Changing a minibinder against a DUF4406 domain-containing protein

An aspartate on a loop of the target, a DUF4406 domain-containing protein, faced a row of arginines on a helical minibinder of 94 residues. Further along the site lay a hydrophobic stretch of leucines, valine and tryptophans. All structures and binding outcomes here were computed rather than measured.

Target: MTIKTIPLPRVSLYLAGPITGNPDYKEQFEAAAKMMRWSGYDAFNPAKTLPKYTPQTQARHNRKPYILPEPTWHDWMRAALAALGRVDGVALLDGWADSTGARWEERIAREVLALPVLPVTGWIELGGLLP

Starting binder: DDEEEEDERQEAALARMLRFNGRRMTAAERRAVRRYLRIFQRRRARRAVQQRILELVFEWFLRNPPEPSAATRRFFRRLRRLYRRLYREAVRRL

This is the structural model for those sequences.
Amino acid sequence: MTIKTIPLPRVSLYLAGPITGNPDYKEQFEAAAKMMRWSGYDAFNPAKTLPKYTPQTQARHNRKPYILPEPTWHDWMRAALAALGRVDGVALLDGWADSTGARWEERIAREVLALPVLPVTGWIELGGLLP
Amino acid sequence: DDEEEEDERQEAALARMLRFNGRRMTAAERRAVRRYLRIFQRRRARRAVQQRILELVFEWFLRNPPEPSAATRRFFRRLRRLYRRLYREAVRRL
């Protein structure tokens, strides 16, 4: 008999890594998300999810002809903080330390929220210990 | 059903698993389930406080430059103390 347990709730991880100036960011974030999910976590991929909530994307979705300004730093920060309010930890992608946005996400998570912050490899090791 | 009701159902299901099936589980499996139960209880309390604290972070950046400064570091330290107090209060209600 295989021991089958009731599905356990997954720990949710926010992925923090370089987007600006990184032409491969979509692939990097998606690969990290897949690794986190394979390791037993829920992964929030901000490179895929946050752009959906900018005013520019909302206007395009609604087929409005009005030209909107590019999202501001505050627009991105609002979206990122909302996502950080819904996660249990942060997974750091390679190159995060050179990214202003990722450094702020790491700092807020670690210093203010006391969330666990580990590199992707650290989460993989921890996931190997979970059922 | 809102997210809070779902979290409560999941917490109850984990507690039932330990009570009803614990004797059929290995020691390692029981420990993992207990860790998840504790994470889930703390998750609900943590996320409520997390969201409240992050609203203050956002309000800070509306009024202050988004650069690491002595003022921002002092503000983050004050928020960390507030977080600890609110978190302890939230956990006591469990």

The binder's second helix reached from that aspartate, D88, across to the target's W73, and its third helix covered the target's W104, V112 and L113. Each mutant was made from, and compared with, the best design so far, called the baseline.

Q51→E reduced predicted binding. In the binder's second helix, Q51 had rested against the target's G85. The glutamate formed a salt bridge with the target's R86 instead, but neighbouring Q50 lost its hydrogen bonds to the target backbone at L84 and V87. The new charge pair apparently did not cover that loss.

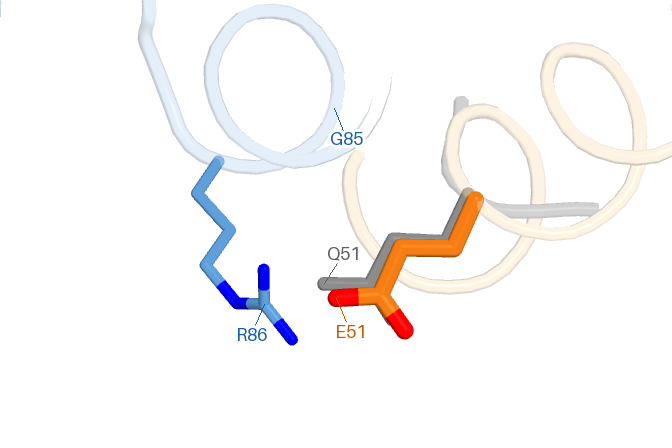
Q51→E beside the target's G85 and R86, with the old side chain gray, the new one orange and target residues blue. These views use one predicted model apiece and draw its polar contacts as dashes; the text follows the consensus of the predictions, so the two can differ.

With Y83→L, the modelled complex was far weaker. The third-helix tyrosine had packed against the target's L113, which leucine only grazed. The binder shifted, F40 left the target's P9, and Q50 lost part of its hold. A smaller, branched side chain probably could not replace the ring.

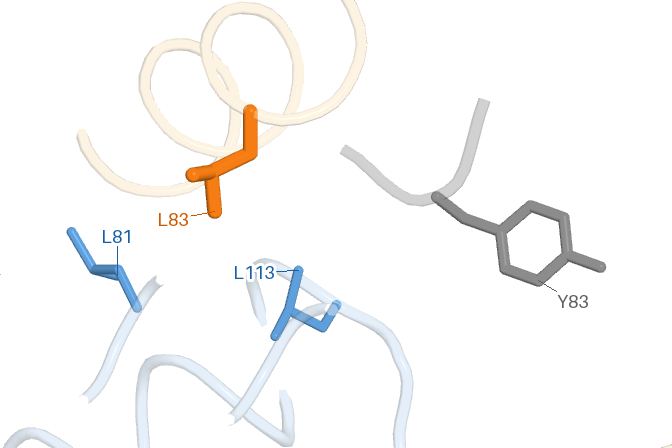
Y83→L near the target's L81 and L113, with the old binder laid onto the new pose.

M17→P did essentially nothing to predicted binding. This first-helix methionine had only brushed the target's T5, and proline made no lasting contact, while the binder's F58 picked up the target's H74. Proline usually strains a helix, but there was little interface to lose here.

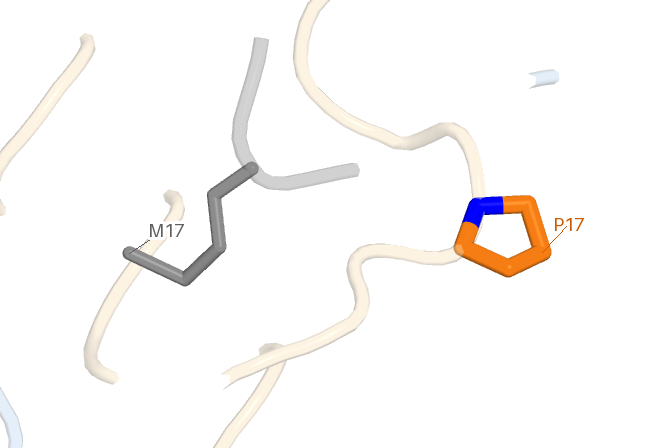
M17→P, with the old binder laid onto the new pose and no target residue close enough to draw.

The mutant Q50→M/L79→W had far lower predicted affinity, and the model could not place it reliably. The binder's Q50 had hydrogen-bonded to the target backbone at L84 and V87, which methionine's side chain is ill suited to do. Its L79 had lain against the target's V112, where tryptophan may have been too bulky. Either change could have been responsible.

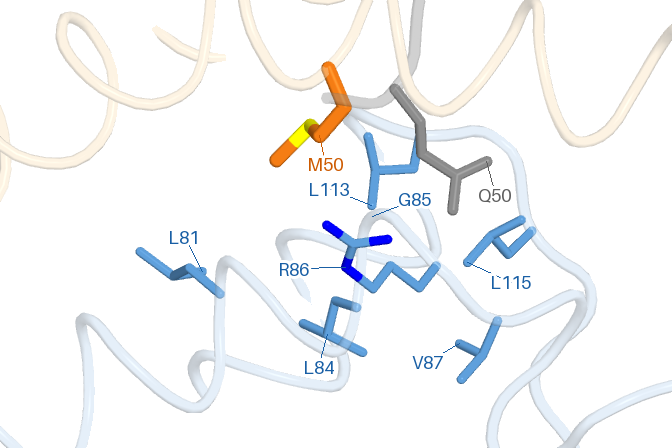
Q50→M among the target's L81, L84, G85, R86, V87, L113 and L115.

Given R47→K, the binder was expected to bind worse. Lysine kept this second-helix position's salt bridge with the target's D88 and its hydrogen bond to the R86 backbone, but no longer packed against R86. Nearby Q50 also lost its backbone bonds. Arginine's broad, flat tip seemed to offer more than charge.

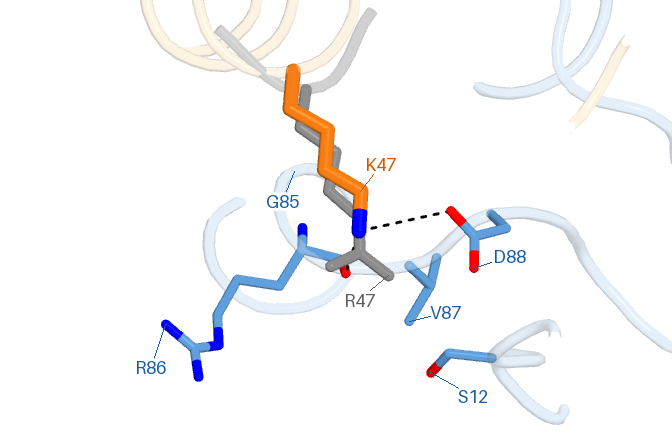
R47→K with the target's S12, G85, R86, V87 and D88.

M17→S/E29→I sharply reduced predicted binding and left the pose uncertain. The binder's M17 had made only a glancing contact, and E29, in the second helix, had no steady partner on the target. The contacts did not explain this result.

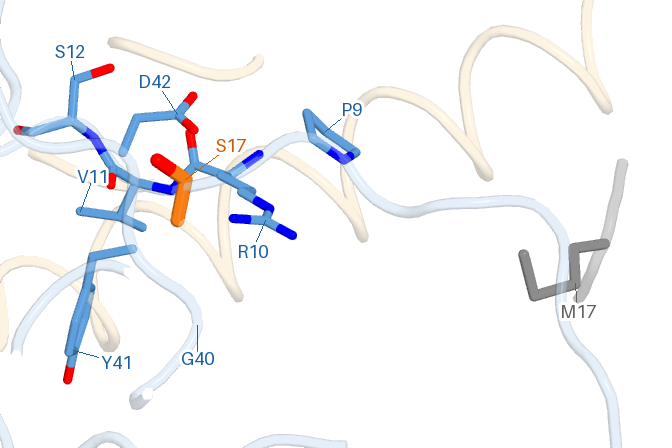
M17→S laid onto the earlier design's pose, near the target's P9, R10, V11, S12, G40, Y41 and D42.

When L79→F was introduced, the predicted complex was far weaker, with no dependable placement. This change stood alone, so it showed that a ring was poorly tolerated where the third-helix leucine had met the target's V112. Crowding was a plausible cause, and would fit the earlier tryptophan too.

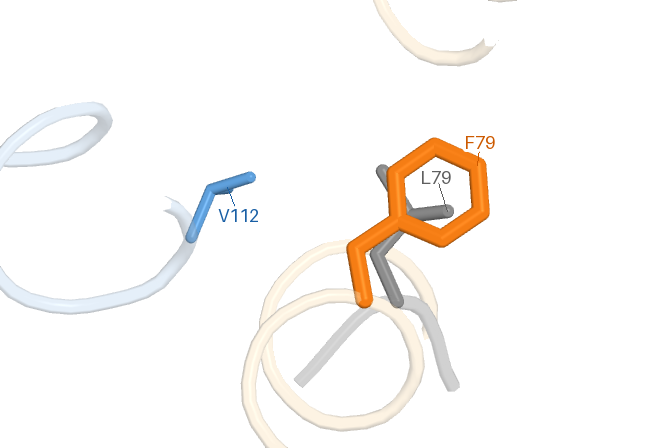
L79→F beside the target's V112.

Q10→R made little difference to computed binding. The first-helix glutamine had touched the target's P9, while arginine found no steady partner, suggesting that this contact contributed little.

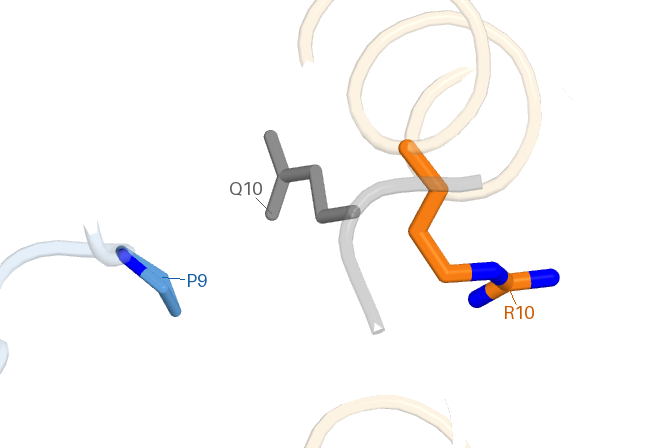
Q10→R beside the target's P9.

For E29→F/Q50→I, predicted affinity was far lower and no convincing pose emerged. The binder's E29 had no regular target contact to lose. Isoleucine at 50, however, removed the amide that had bonded to the target backbone. That was a likely cost, though the pair could not establish it.

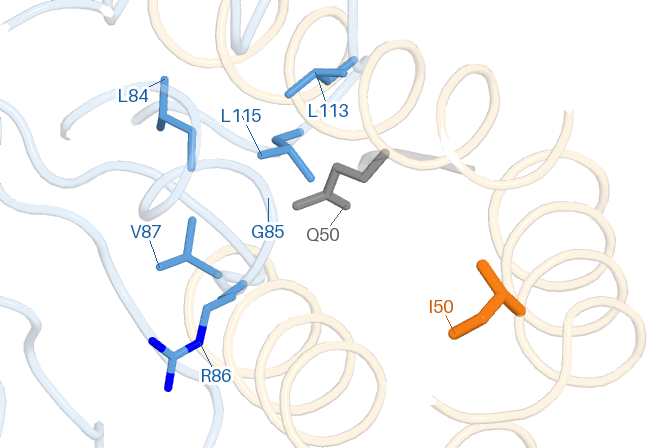
Q50→I laid onto the earlier design's pose, near the target's L84, G85, R86, V87, L113 and L115.

With G22→E/F76→Q, the binder was predicted to bind far worse, and its position became unclear. The first-helix G22 had made no steady contact, whereas F76, in the third helix, had nestled among the target's W104, R107, I108 and V112. Polar glutamine was probably a poor match for that largely greasy patch, although its effect was not isolated.

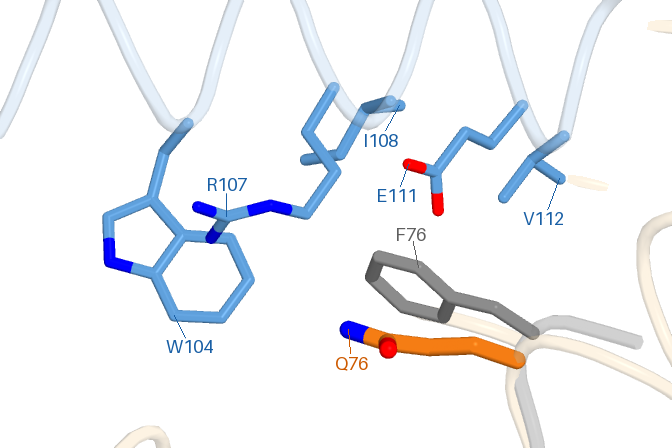
F76→Q laid onto the earlier design's pose, near the target's W104, R107, I108, E111 and V112.

L14→F/F76→D cut predicted binding steeply, again without a trustworthy pose. The first-helix L14 had only skimmed the target's L8. Aspartate at 76 would have put a charge, costly to strip of water, where the ring had been packed, though the larger residue at 14 may also have contributed.

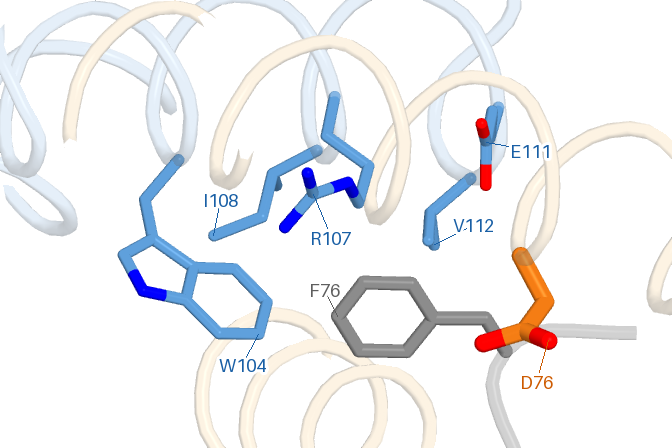
F76→D laid onto the earlier design's pose, near the target's W104, R107, I108, E111 and V112.

P66→A made the modelled complex tighter and became the baseline. In the loop between the binder's second and third helices, proline had touched the target's W73, while alanine reached both W73 and W104. A less constrained backbone may have let the loop settle against both rings. Elsewhere, the binder's D1 paired with the target's R86, Y36 left the target's L130, and E3 came near the target's like-charged D42 and D88.

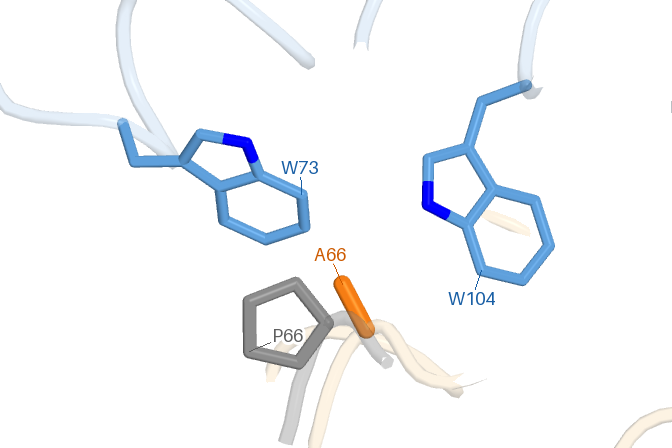
P66→A beside the target's W73 and W104.

Q50→E/F76→L, made on that new baseline, greatly worsened predicted binding and gave no reliable pose. The binder's Q50 had been bonding to the target backbone at G85 and V87, and glutamate cannot donate hydrogen bonds to backbone carbonyls. Leucine at 76 stayed hydrophobic but offered less surface to the patch around the target's W104. Their shares of the loss could not be separated.

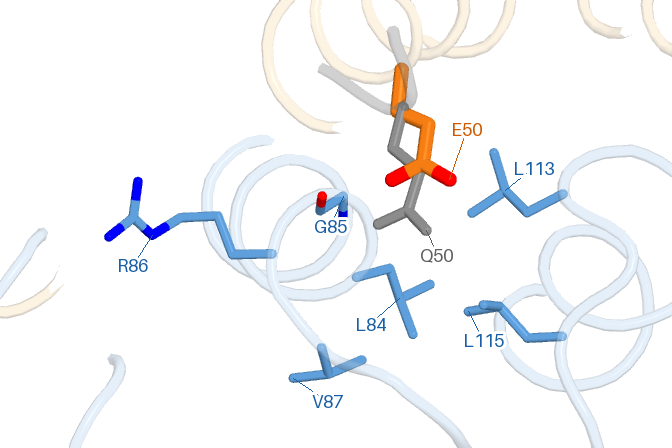
Q50→E among the target's L84, G85, R86, V87, L113 and L115.

The mutant R46→E/A66→S showed far lower computed affinity, with its placement unresolved. The second-helix R46 had formed a salt bridge with the target's D88, so glutamate would be expected to turn attraction into repulsion. Serine added a polar group where alanine had met the target's W73 and W104. Both may have hurt.

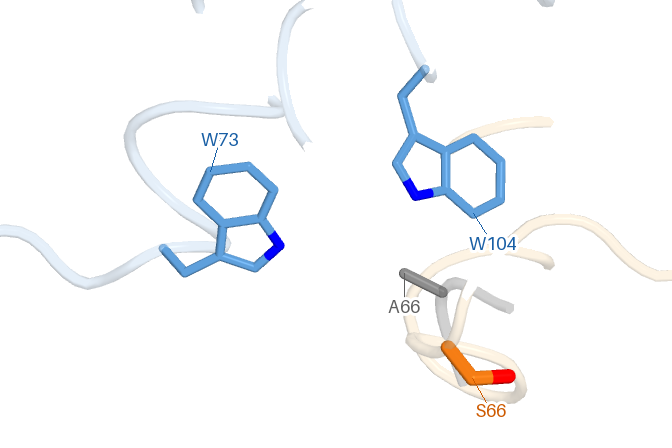
A66→S beside the target's W73 and W104.

With N21→E/F40→R, the binder was predicted to bind better, and both changes joined the baseline. Position 21, in the first helix, made no steady target contact before or after. In the second helix, R40 packed against the target's P9 as phenylalanine had. The differences appeared near the binder's acidic N-terminus: E3 formed a salt bridge with the target's R37, and E6 and D7 with its R10. D1 and E4 gave up the target's R86, and E3 moved away from D88. This new charge pairing may explain the gain, but neither change could be credited alone.

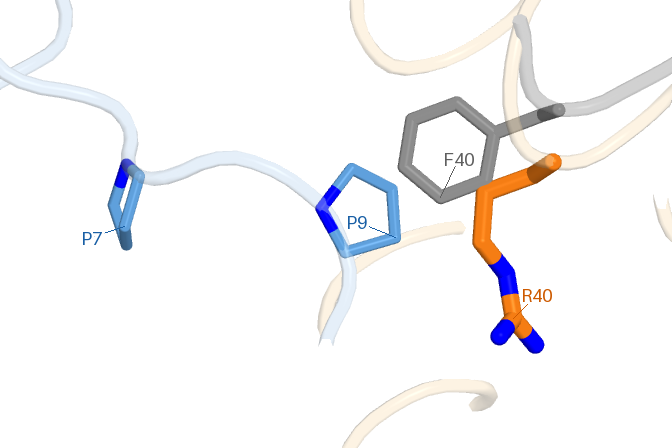
F40→R beside the target's P7 and P9.

R24→L/Y83→F left predicted binding about as it was, so the baseline stayed. Position 24, in the first helix, had no steady target contact either way. Phenylalanine at 83 still packed against the target's L113, suggesting, alongside the earlier leucine, that the ring mattered more than the hydroxyl. The binder's R46 traded the target's D88 for the L113 backbone, while E6 lost the target's R10 and Y36 its L8.

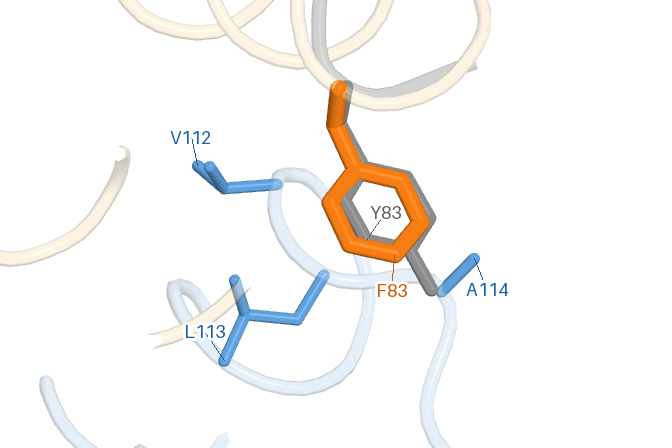
Y83→F beside the target's V112, L113 and A114.

The best design overall carried N21→E/F40→R/P66→A. Its predicted binding was far better than the starting binder's, and its interface was modelled with confidence.

Final binder: DDEEEEDERQEAALARMLRFEGRRMTAAERRAVRRYLRIRQRRRARRAVQQRILELVFEWFLRNPAEPSAATRRFFRRLRRLYRRLYREAVRRL

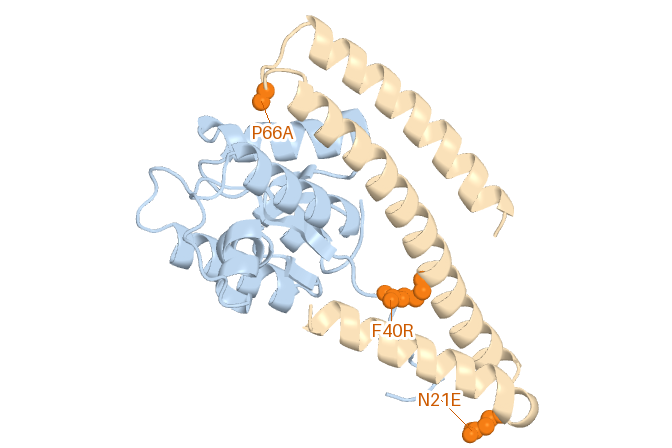
The final complex, with the target pale blue, the binder pale orange and side chains that differ from the start as orange spheres.

For this target, the predictions favored binder arginines at 43, 46 and 47 around the target's D88, with lysine a poorer choice at 47. Glutamine suited 50 and 51, beside the target backbone from L84 to V87. Along the hydrophobic stretch, the binder's L54, V57, F58 and F61 covered the surface around the target's L81 and W73, though they were never varied. The predictions also favored F76 against the target's W104 and I108, leucine at 79 against V112, an aromatic ring at 83 against L113, and alanine at 66 beside the tryptophans. E21 and R40 were favored as a pair, accompanied by salt bridges from the binder's acidic N-terminus to the target's R10 and R37.

The clearest changes to avoid were a ring at 79, leucine at 83 and glutamate at 51. Every mutant that replaced Q50 or F76, or reversed the charge at 46, was also predicted to bind far worse, although each carried a second change.